Interviewer: A phenylalanine sits on a strand in this site, with acidic residues nearby. What protein are we looking at?

Designer: Diphthamide biosynthesis protein 3, a small eukaryotic protein, and the binder is a nanobody. All the structures and outcomes we discuss are computed, and none is measured.

Interviewer: The target sequence is MSFYDEIEIEDMIFDADQGILTYPCPCGDKFQIALDDLKDGEEVAVCPSCSLMIKVIFDPEDLEQFEES

The starting nanobody is QVQLVESGGGLVQAGDSLRLSCAASGRISSAKAMGWFRQALGKEREFVAVIIGALGRTYYTDSVKGRFTISRDNAKNTVYLQMNSLKPEDTAVYYCARANDIILRRLPEPELYGYWGQGTQVTVSS

Structure prediction before any mutation:
């Protein structure tokens, strides 16, 4: 799989209300991935407008930073 | 347009406690990062604490862990900083700040925060 970039999860924008992580796309839209998808082992955030993909770099314990209690 | 107003500063003795308040004109609910920074005379503004998300996850600079507690009251639209076991090195102007984006690596960075209060002076005498 060919990625546009690989982005560390700590550099992504977290929307706590929607439970999603985003990152700016060169097309002007945003790469997106749901926190729940990351918990399920998904690591690819896709831009809905241009279909570019980034790989989200994280260790599983990093997801605890986003956990709801 | 968000406006932030700090209160609760003052002159105290080492070992005392003090609670700072930050009243916001806009909603401070779970979608935003609300934090405290401080600036001692002749130093750069430094990160103290931040509260983020619906569940109120918190982060602190190492020198205040175990002594300071950030909290919020969404009904009063207010963020608090409870400061216990105060030391002379805690003397500073304390600023409340708000960011519209949560980027974990950048939470300690003043540049992430787009809205700032005017500050409240905390002076801790030995």
């Amino acid at each position: 799989m060919s990625f546009y970039d690989e982005i560390e999860i700590e550099d992504m924008i977290f929307d706590a209300d929607q439970g999603i992580l985003t990152y700016p796309c060169p097309c002007g839209d945003k790469f997106q991935i749901a926190l729940d998808d990351l918990k399920d082992g998904e690591e690819v955030a896709v831009c809905p407008s241009c279909s570019l993909m980034i790989k989200v770099i994280f260790d599983p314990e990093d997801l605890e930073q986003f956990e709801e209690s | 347009q968000v406006q932030l107003v700090e209160s609760g500063g003052g002159l105290v003795q080492a070992g005392d406690s003090l609670r700072l308040s930050c009243a916001a004109s806009g909603r401070i609910s779970s979608a935003k990062a609300m934090g405290w920074f401080r600036q001692a005379l002749g130093k750069e503004r430094e990160f103290v604490a931040v509260i983020i998300g619906a569940l109120g996850r918190t982060y602190y600079t190492d020198s205040v862990k175990g002594r300071f507690t950030i909290s919020r009251d969404n009904a009063k639209n207010t963020v608090y900083l409870q400061m216990n076991s105060l030391k002379p090195e805690d003397t500073a102007v304390y600023y409340c700040a708000r960011a519209n984006d949560i980027i974990l690596r950048r939470l300690p960075e003043p540049e992430l925060y787009g809205y700032w209060g005017q500050g409240t002076q905390v002076t801790v005498s030995s």

Numbering runs sequentially along each chain, with no antibody scheme. How do they meet?

Designer: That phenylalanine is the target's Phe14. The binder's CDR3 loop, from Asp101 to Arg105, lies along it and the preceding residues, while CDR2 reaches the target's tail around Gln65 and Glu68. This design is our initial template, the running best against which each mutant is compared.

Interviewer: What happens with leucine 55 to proline plus isoleucine 103 to phenylalanine?

Designer: The mutant ranks lower. In the template, Leu55 of CDR2 rests on target Glu68, and Ile103 of CDR3 on target Asp11 and Ile13. The mutant has no reliable pose. Proline may constrain the loop or the ring may be too bulky, but the effects can't be separated.

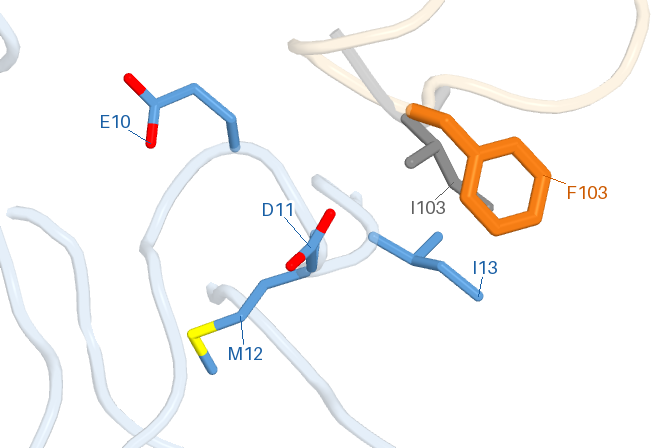
Isoleucine 103 to phenylalanine near target Asp11 and Ile13, with the old side chain gray, the new one orange and target residues blue. Dashes in these pictures mark polar contacts in a single prediction; the text counts only contacts that most of the models share.

Interviewer: And arginine 105 to serine?

Designer: Predicted affinity falls. Arg105 forms salt bridges with the target's Glu8, Glu10 and Asp11, and a backbone hydrogen bond with Glu10. Serine has neither the reach nor the charge for that acidic patch, which probably explains why no dependable pose emerges.

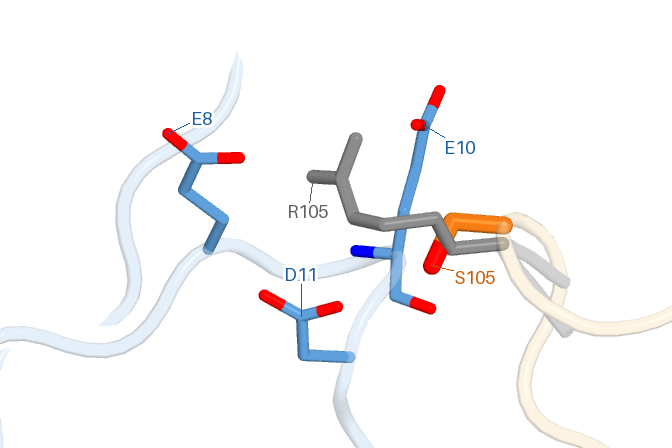
Arginine 105 to serine, with target Glu8, Glu10 and Asp11.

Interviewer: How about leucine 55 to aspartate?

Designer: It is predicted to bind worse, and its placement is uncertain. Leucine lies against target Glu68, so aspartate would trade a greasy contact for likely repulsion from the acidic tail.

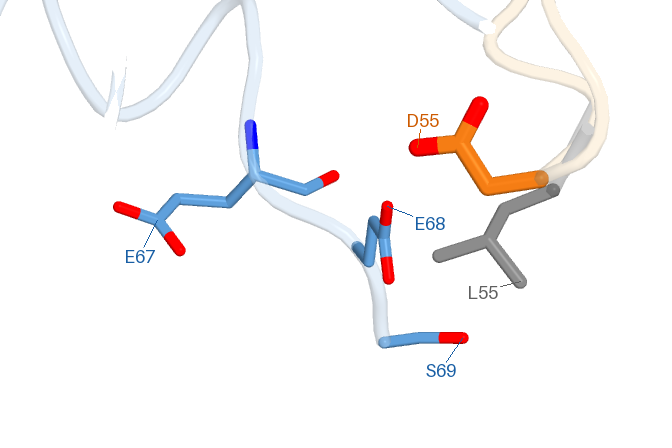
Leucine 55 to aspartate beside target Glu67, Glu68 and Ser69.

Interviewer: Take isoleucine 103 to threonine with arginine 105 to histidine.

Designer: That pair is predicted to destabilize the complex, and no clear pose results. Threonine offers less nonpolar surface to target Ile13, while histidine, short and mostly neutral, is a poor substitute for arginine among the acids. Either could be responsible.

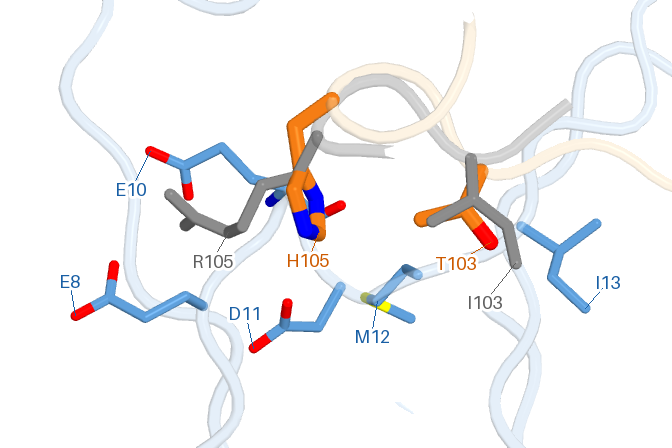
Isoleucine 103 to threonine and arginine 105 to histidine, with target Glu8, Glu10, Asp11 and Ile13.

Interviewer: What does alanine 31 to valine do?

Designer: Predicted affinity rises. Ala31, in CDR1, has no consistent contact, whereas valine reaches the target's Phe14, Ala16, Phe66 and Glu68, plausibly filling a partly hydrophobic gap. Elsewhere, binder Tyr59 gains a hydrogen bond to target Gln65, and Arg105 loses its salt bridge to Glu10. This becomes the template.

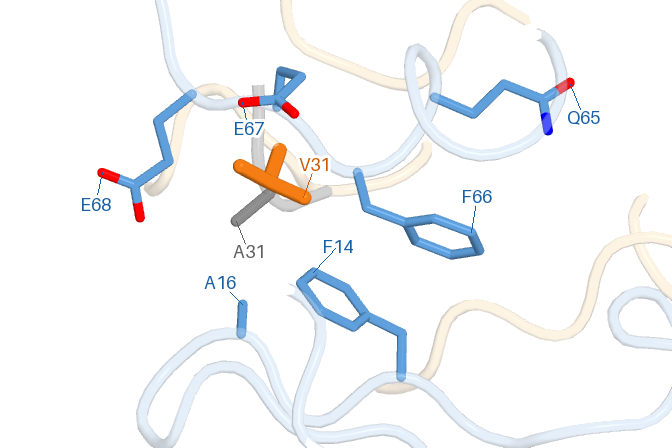
Alanine 31 to valine among target Phe14, Ala16, Phe66 and Glu68.

Interviewer: Suppose we combine aspartate 101 to asparagine and leucine 104 to isoleucine.

Designer: The combination ranks lower. Asp101 leans on target Ile13, and Leu104 nestles against target Glu10, Gln65 and Phe66, with a backbone hydrogen bond to Glu10. The mutant can't be placed reliably. Isoleucine's earlier branching might fit poorly, though the lost charge could matter as much.

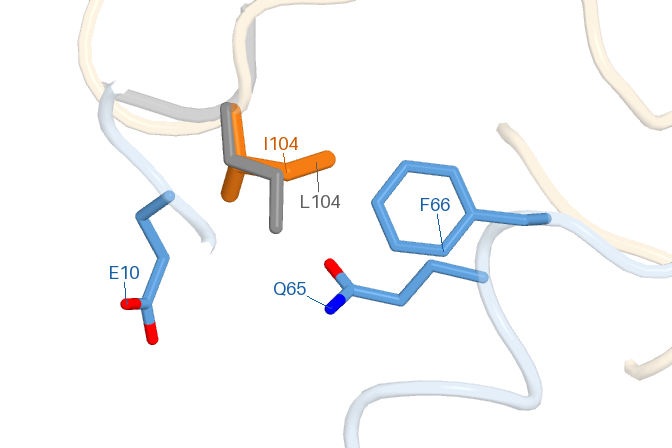
Leucine 104 to isoleucine, with target Glu10, Gln65 and Phe66.

Interviewer: And lysine 32 to histidine together with isoleucine 52 to leucine?

Designer: This mutant is predicted to bind better, so both changes enter the template. The contacts don't show why. Position 32 in CDR1 has no lasting target contact with either residue, and position 52 in CDR2 only grazes target Gln65 before and after. Loop shape may be involved, but neither change can be credited alone.

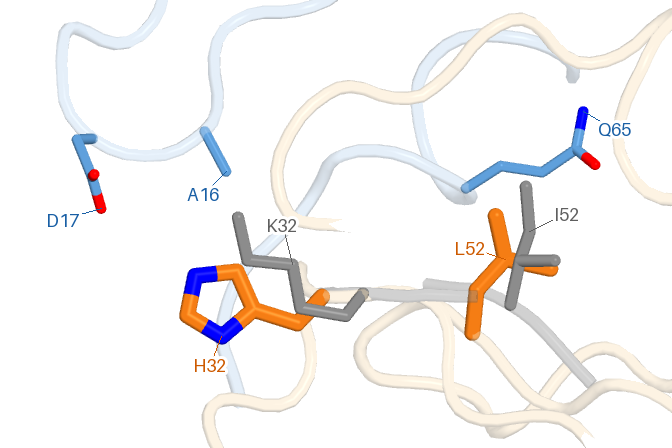
Lysine 32 to histidine and isoleucine 52 to leucine, with target Ala16, Asp17 and Gln65.

Interviewer: What comes of histidine 32 to tyrosine?

Designer: Predicted affinity falls sharply, and the pose becomes unreliable. His32 has no regular target contact to lose, so I can only infer that the larger ring disturbs the surrounding loops.

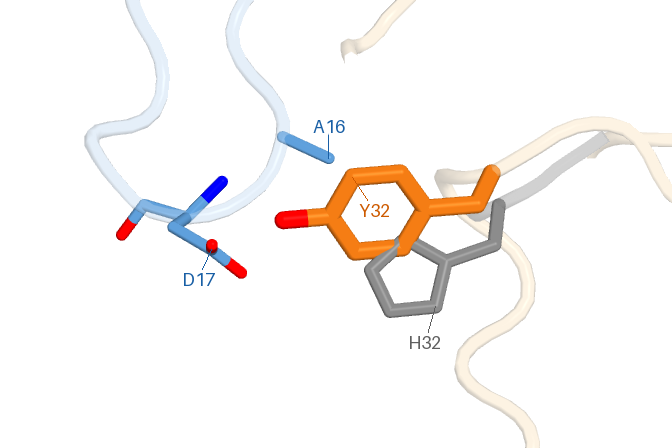
Histidine 32 to tyrosine near target Ala16 and Asp17.

Interviewer: What about aspartate 101 to asparagine on its own?

Designer: It ranks far lower. Asp101 sits close to target Asp15, so removing its charge might seem helpful, and asparagine still lies against target Ile13. The contacts leave the drop unexplained. Perhaps the carboxylate helps organize the binder's own loop.

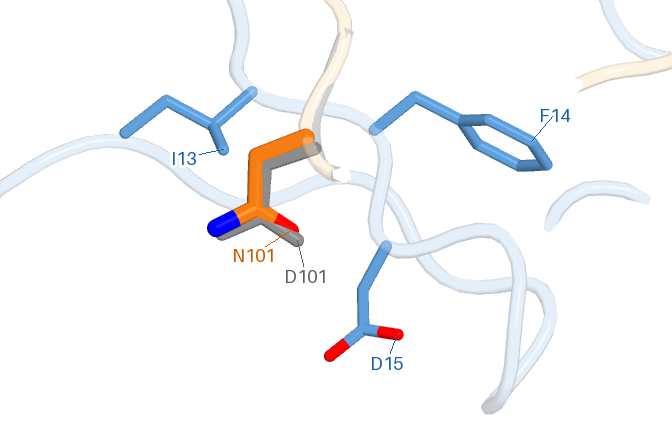
Aspartate 101 to asparagine beside target Ile13, Phe14 and Asp15.

Interviewer: How does glycine 53 to proline fare?

Designer: It is predicted to destabilize the complex severely. Gly53, in CDR2, brushes the target's Glu64, Gln65 and Glu67, and with proline there is no trustworthy pose. Proline restricts the backbone and removes its amide hydrogen, which this loop may not tolerate.

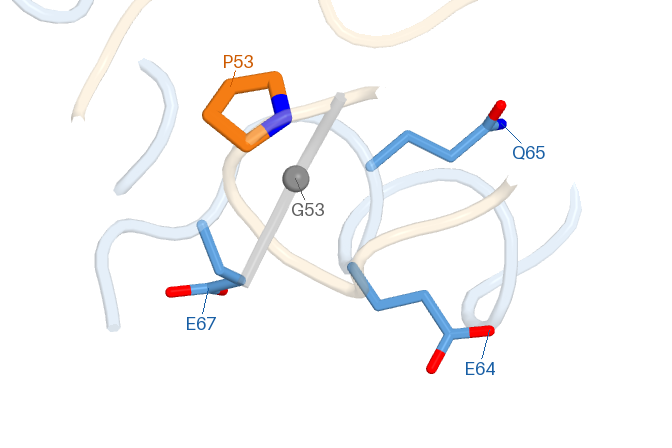
Glycine 53 to proline, with target Glu64, Gln65 and Glu67.

Interviewer: Consider leucine 52 to tyrosine plus leucine 104 to glutamine.

Designer: They are predicted to bind much worse, with no settled pose. Tyrosine adds bulk where Leu52 just skims target Gln65, and glutamine puts a polar amide where Leu104 meets target Phe66. Both are plausible causes.

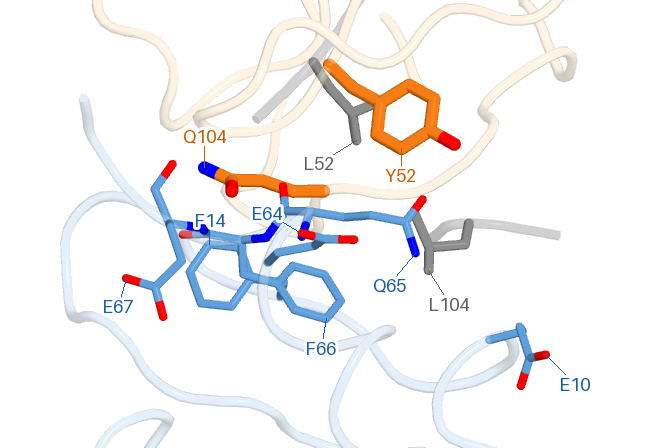
Leucine 52 to tyrosine and leucine 104 to glutamine, with target Glu10, Gln65 and Phe66.

Interviewer: And leucine 52 to aspartate?

Designer: That ranks much lower and gives no credible pose. Losing a faint touch on target Gln65 hardly accounts for it. Leucine may support the binder's own packing, and a negative charge is probably unwelcome near the target's acidic tail.

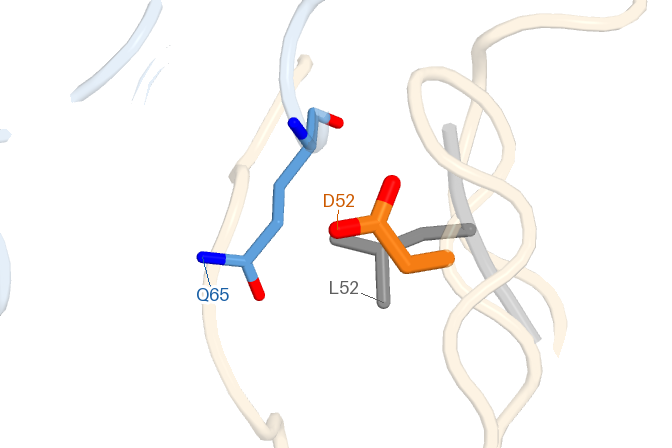
Leucine 52 to aspartate near target Gln65.

Interviewer: What happens with glycine 53 to histidine?

Designer: Predicted affinity rises greatly, and this becomes the template. Histidine itself makes no steady target contact, giving up glycine's light touches, but the pose shifts. Binder Leu55 gains packing on target Phe66 and Glu68. Val31 moves from target Glu67 and Glu68 to Asp17, and binder Ser30 loses a hydrogen bond to the backbone of target Ser69. The benefit seems indirect, perhaps from a reshaped CDR2 that seats Leu55 better.

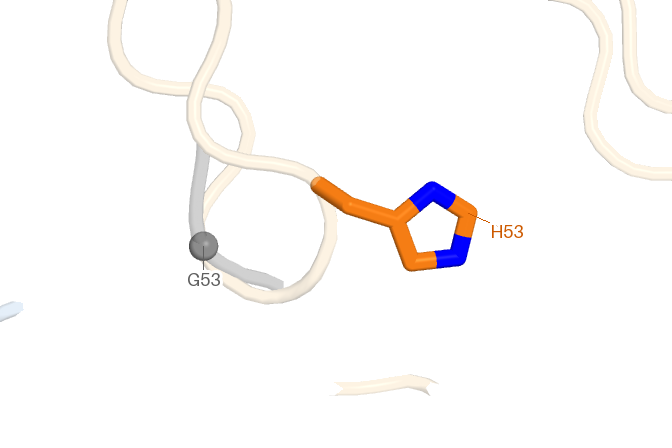
Glycine 53 to histidine, with no target residue close enough to be drawn.

Interviewer: How about valine 31 to alanine with leucine 55 to arginine?

Designer: The mutant ranks far lower. Val31 rests on target Asp17, while alanine only brushes Ala16 and Glu68. Leu55 packs against target Phe14, Phe66, Glu67 and Glu68 and bonds backbone to backbone with Ser69, but arginine merely lies against Ser69. The pose moves, and although Ser30 gains a hydrogen bond to Glu68, binder Gly56 and Arg57 lose theirs to the tail. CDR2 appears to loosen, though either change could contribute.

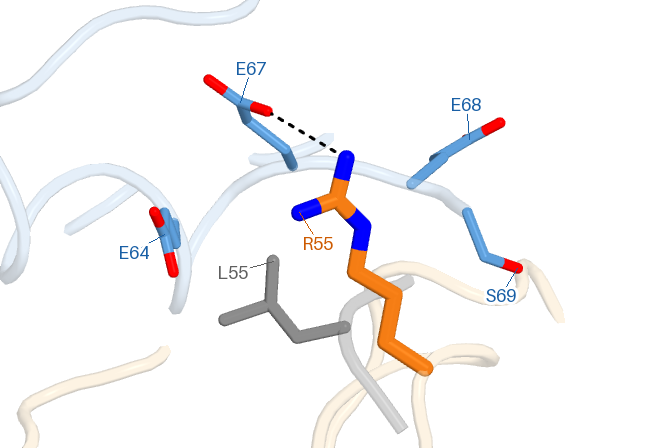
Leucine 55 to arginine, with target Glu64, Glu67, Glu68 and Ser69.

Interviewer: And leucine 52 to methionine plus aspartate 101 to glutamine?

Designer: A large fall in predicted affinity follows, and the pose is undetermined. Leu52's marginal contact with target Gln65 and Asp101's packing on target Ile13 say little about why. Glutamine removes the same charge that asparagine does, but methionine's share is unknown.

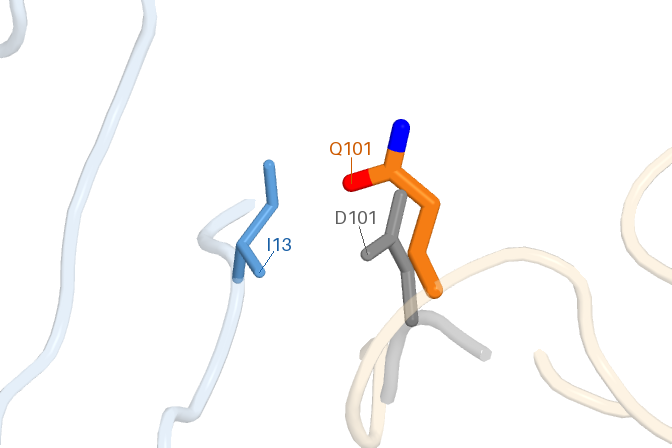
Aspartate 101 to glutamine beside target Ile13.

Interviewer: What if leucine 52 to isoleucine accompanies leucine 55 to arginine?

Designer: That is predicted to bind far worse. Ile52 loses the slight contact with target Gln65. Arg55 does form a salt bridge with target Glu68, but gives up leucine's packing on Phe14 and Phe66 and its backbone bond to Ser69. Both mutants with Arg55 suggest that charge can't replace this hydrophobic fit, although neither isolates it.

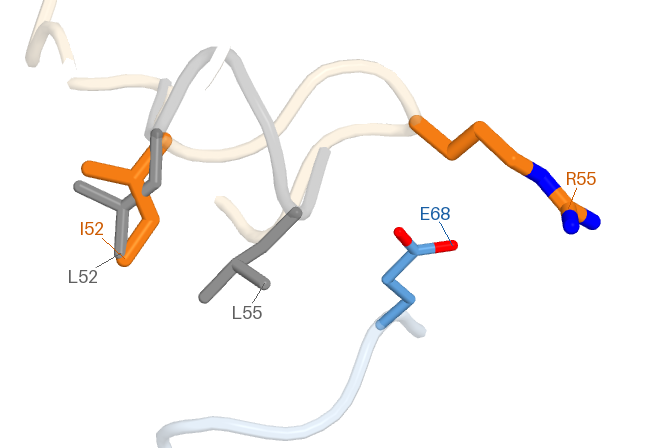
Leucine 52 to isoleucine and leucine 55 to arginine, with target Glu68.

Interviewer: What does arginine 105 to alanine do?

Designer: It is predicted to destabilize the complex heavily, leaving no convincing pose. In this template Arg105 again pairs with all of target Glu8, Glu10 and Asp11. A methyl group can't do that, so, as with serine, the loss of a long cationic side chain is the likely cause.

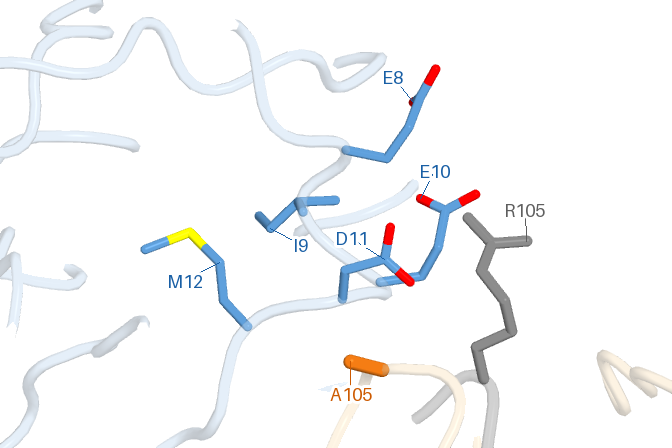
Arginine 105 to alanine, with target Glu8, Glu10 and Asp11.

Interviewer: And arginine 57 to tyrosine?

Designer: Predicted affinity falls steeply. Arg57, in CDR2, hydrogen bonds to the backbone of target Glu64 and Glu67 and lies against Gln65 and Ser69. Tyrosine keeps only the Gln65 packing, and binder Leu55 and Gly56 lose their backbone bonds to Ser69. Arginine's hydrogen bond donors seem to hold the tail in place for its neighbors.

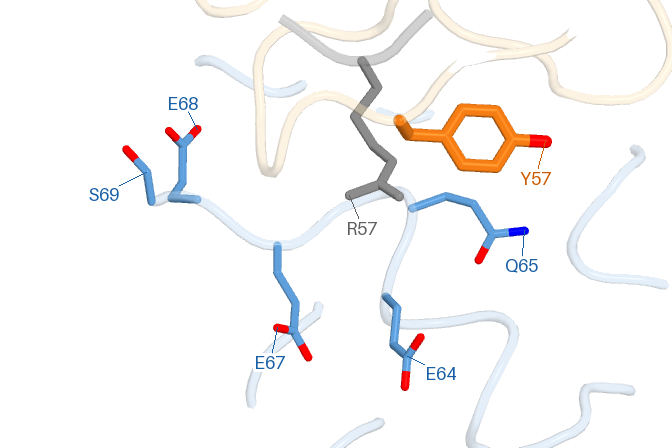
Arginine 57 to tyrosine, with target Glu64, Gln65, Glu67 and Ser69.

Interviewer: How does isoleucine 103 to leucine with leucine 104 to phenylalanine turn out?

Designer: It ranks much lower and has no reliable pose. Both positions stay hydrophobic, yet the branching changes against target Asp11 and Ile13, and a ring must fit beside target Gln65 and Phe66. Shape probably matters here, though I can't say which change costs more.

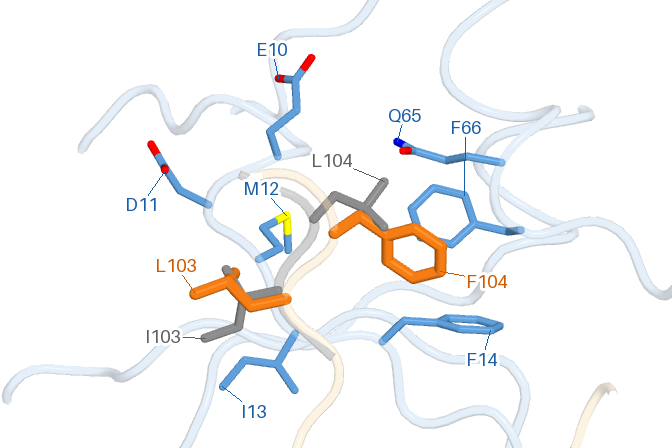
Isoleucine 103 to leucine and leucine 104 to phenylalanine, with target Asp11, Ile13, Gln65 and Phe66.

Interviewer: Which design is best overall?

Designer: The one carrying alanine 31 to valine, lysine 32 to histidine, isoleucine 52 to leucine and glycine 53 to histidine. It ranks far higher than the start, and its interface is predicted with confidence.

Its sequence is QVQLVESGGGLVQAGDSLRLSCAASGRISSVHAMGWFRQALGKEREFVAVILHALGRTYYTDSVKGRFTISRDNAKNTVYLQMNSLKPEDTAVYYCARANDIILRRLPEPELYGYWGQGTQVTVSS

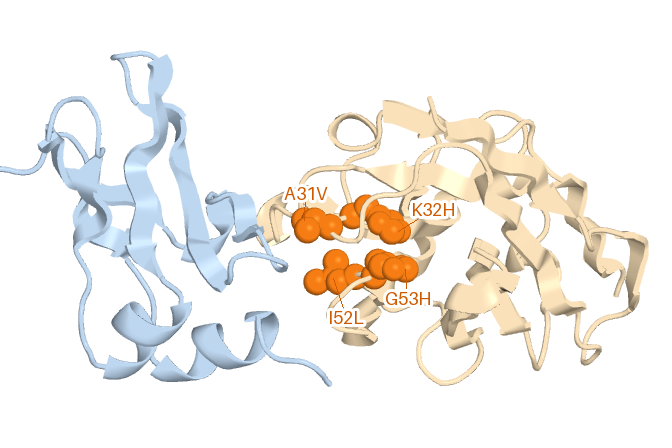
The final complex, with the target pale blue, the binder pale orange and the side chains that differ from the start as orange spheres.

Interviewer: So what does this target want from a binder?

Designer: The predictions favor a CDR3 that makes backbone bonds from Ile102 to target Phe14 and from Leu104 and Arg105 to target Glu10. They favor arginine at 105 for the acidic patch, aspartate at 101, and the original aliphatic shapes at 103 and 104, although those two are only ever changed in pairs with other changes.

In CDR2 they favor leucine at 55 against the target's Phe14 and Phe66, and arginine at 57 to hydrogen bond to the tail's backbone. Valine suits position 31, where it ends up against target Asp17. His53, and the pairing of His32 with Leu52, seem to help indirectly.

They disfavor acids at 52 or 55, proline at 53, tyrosine at 32 or 57, and removing the charge at 101 or 105. Acidic as this target is, a new salt bridge doesn't appear to make up for lost hydrophobic packing and backbone bonds.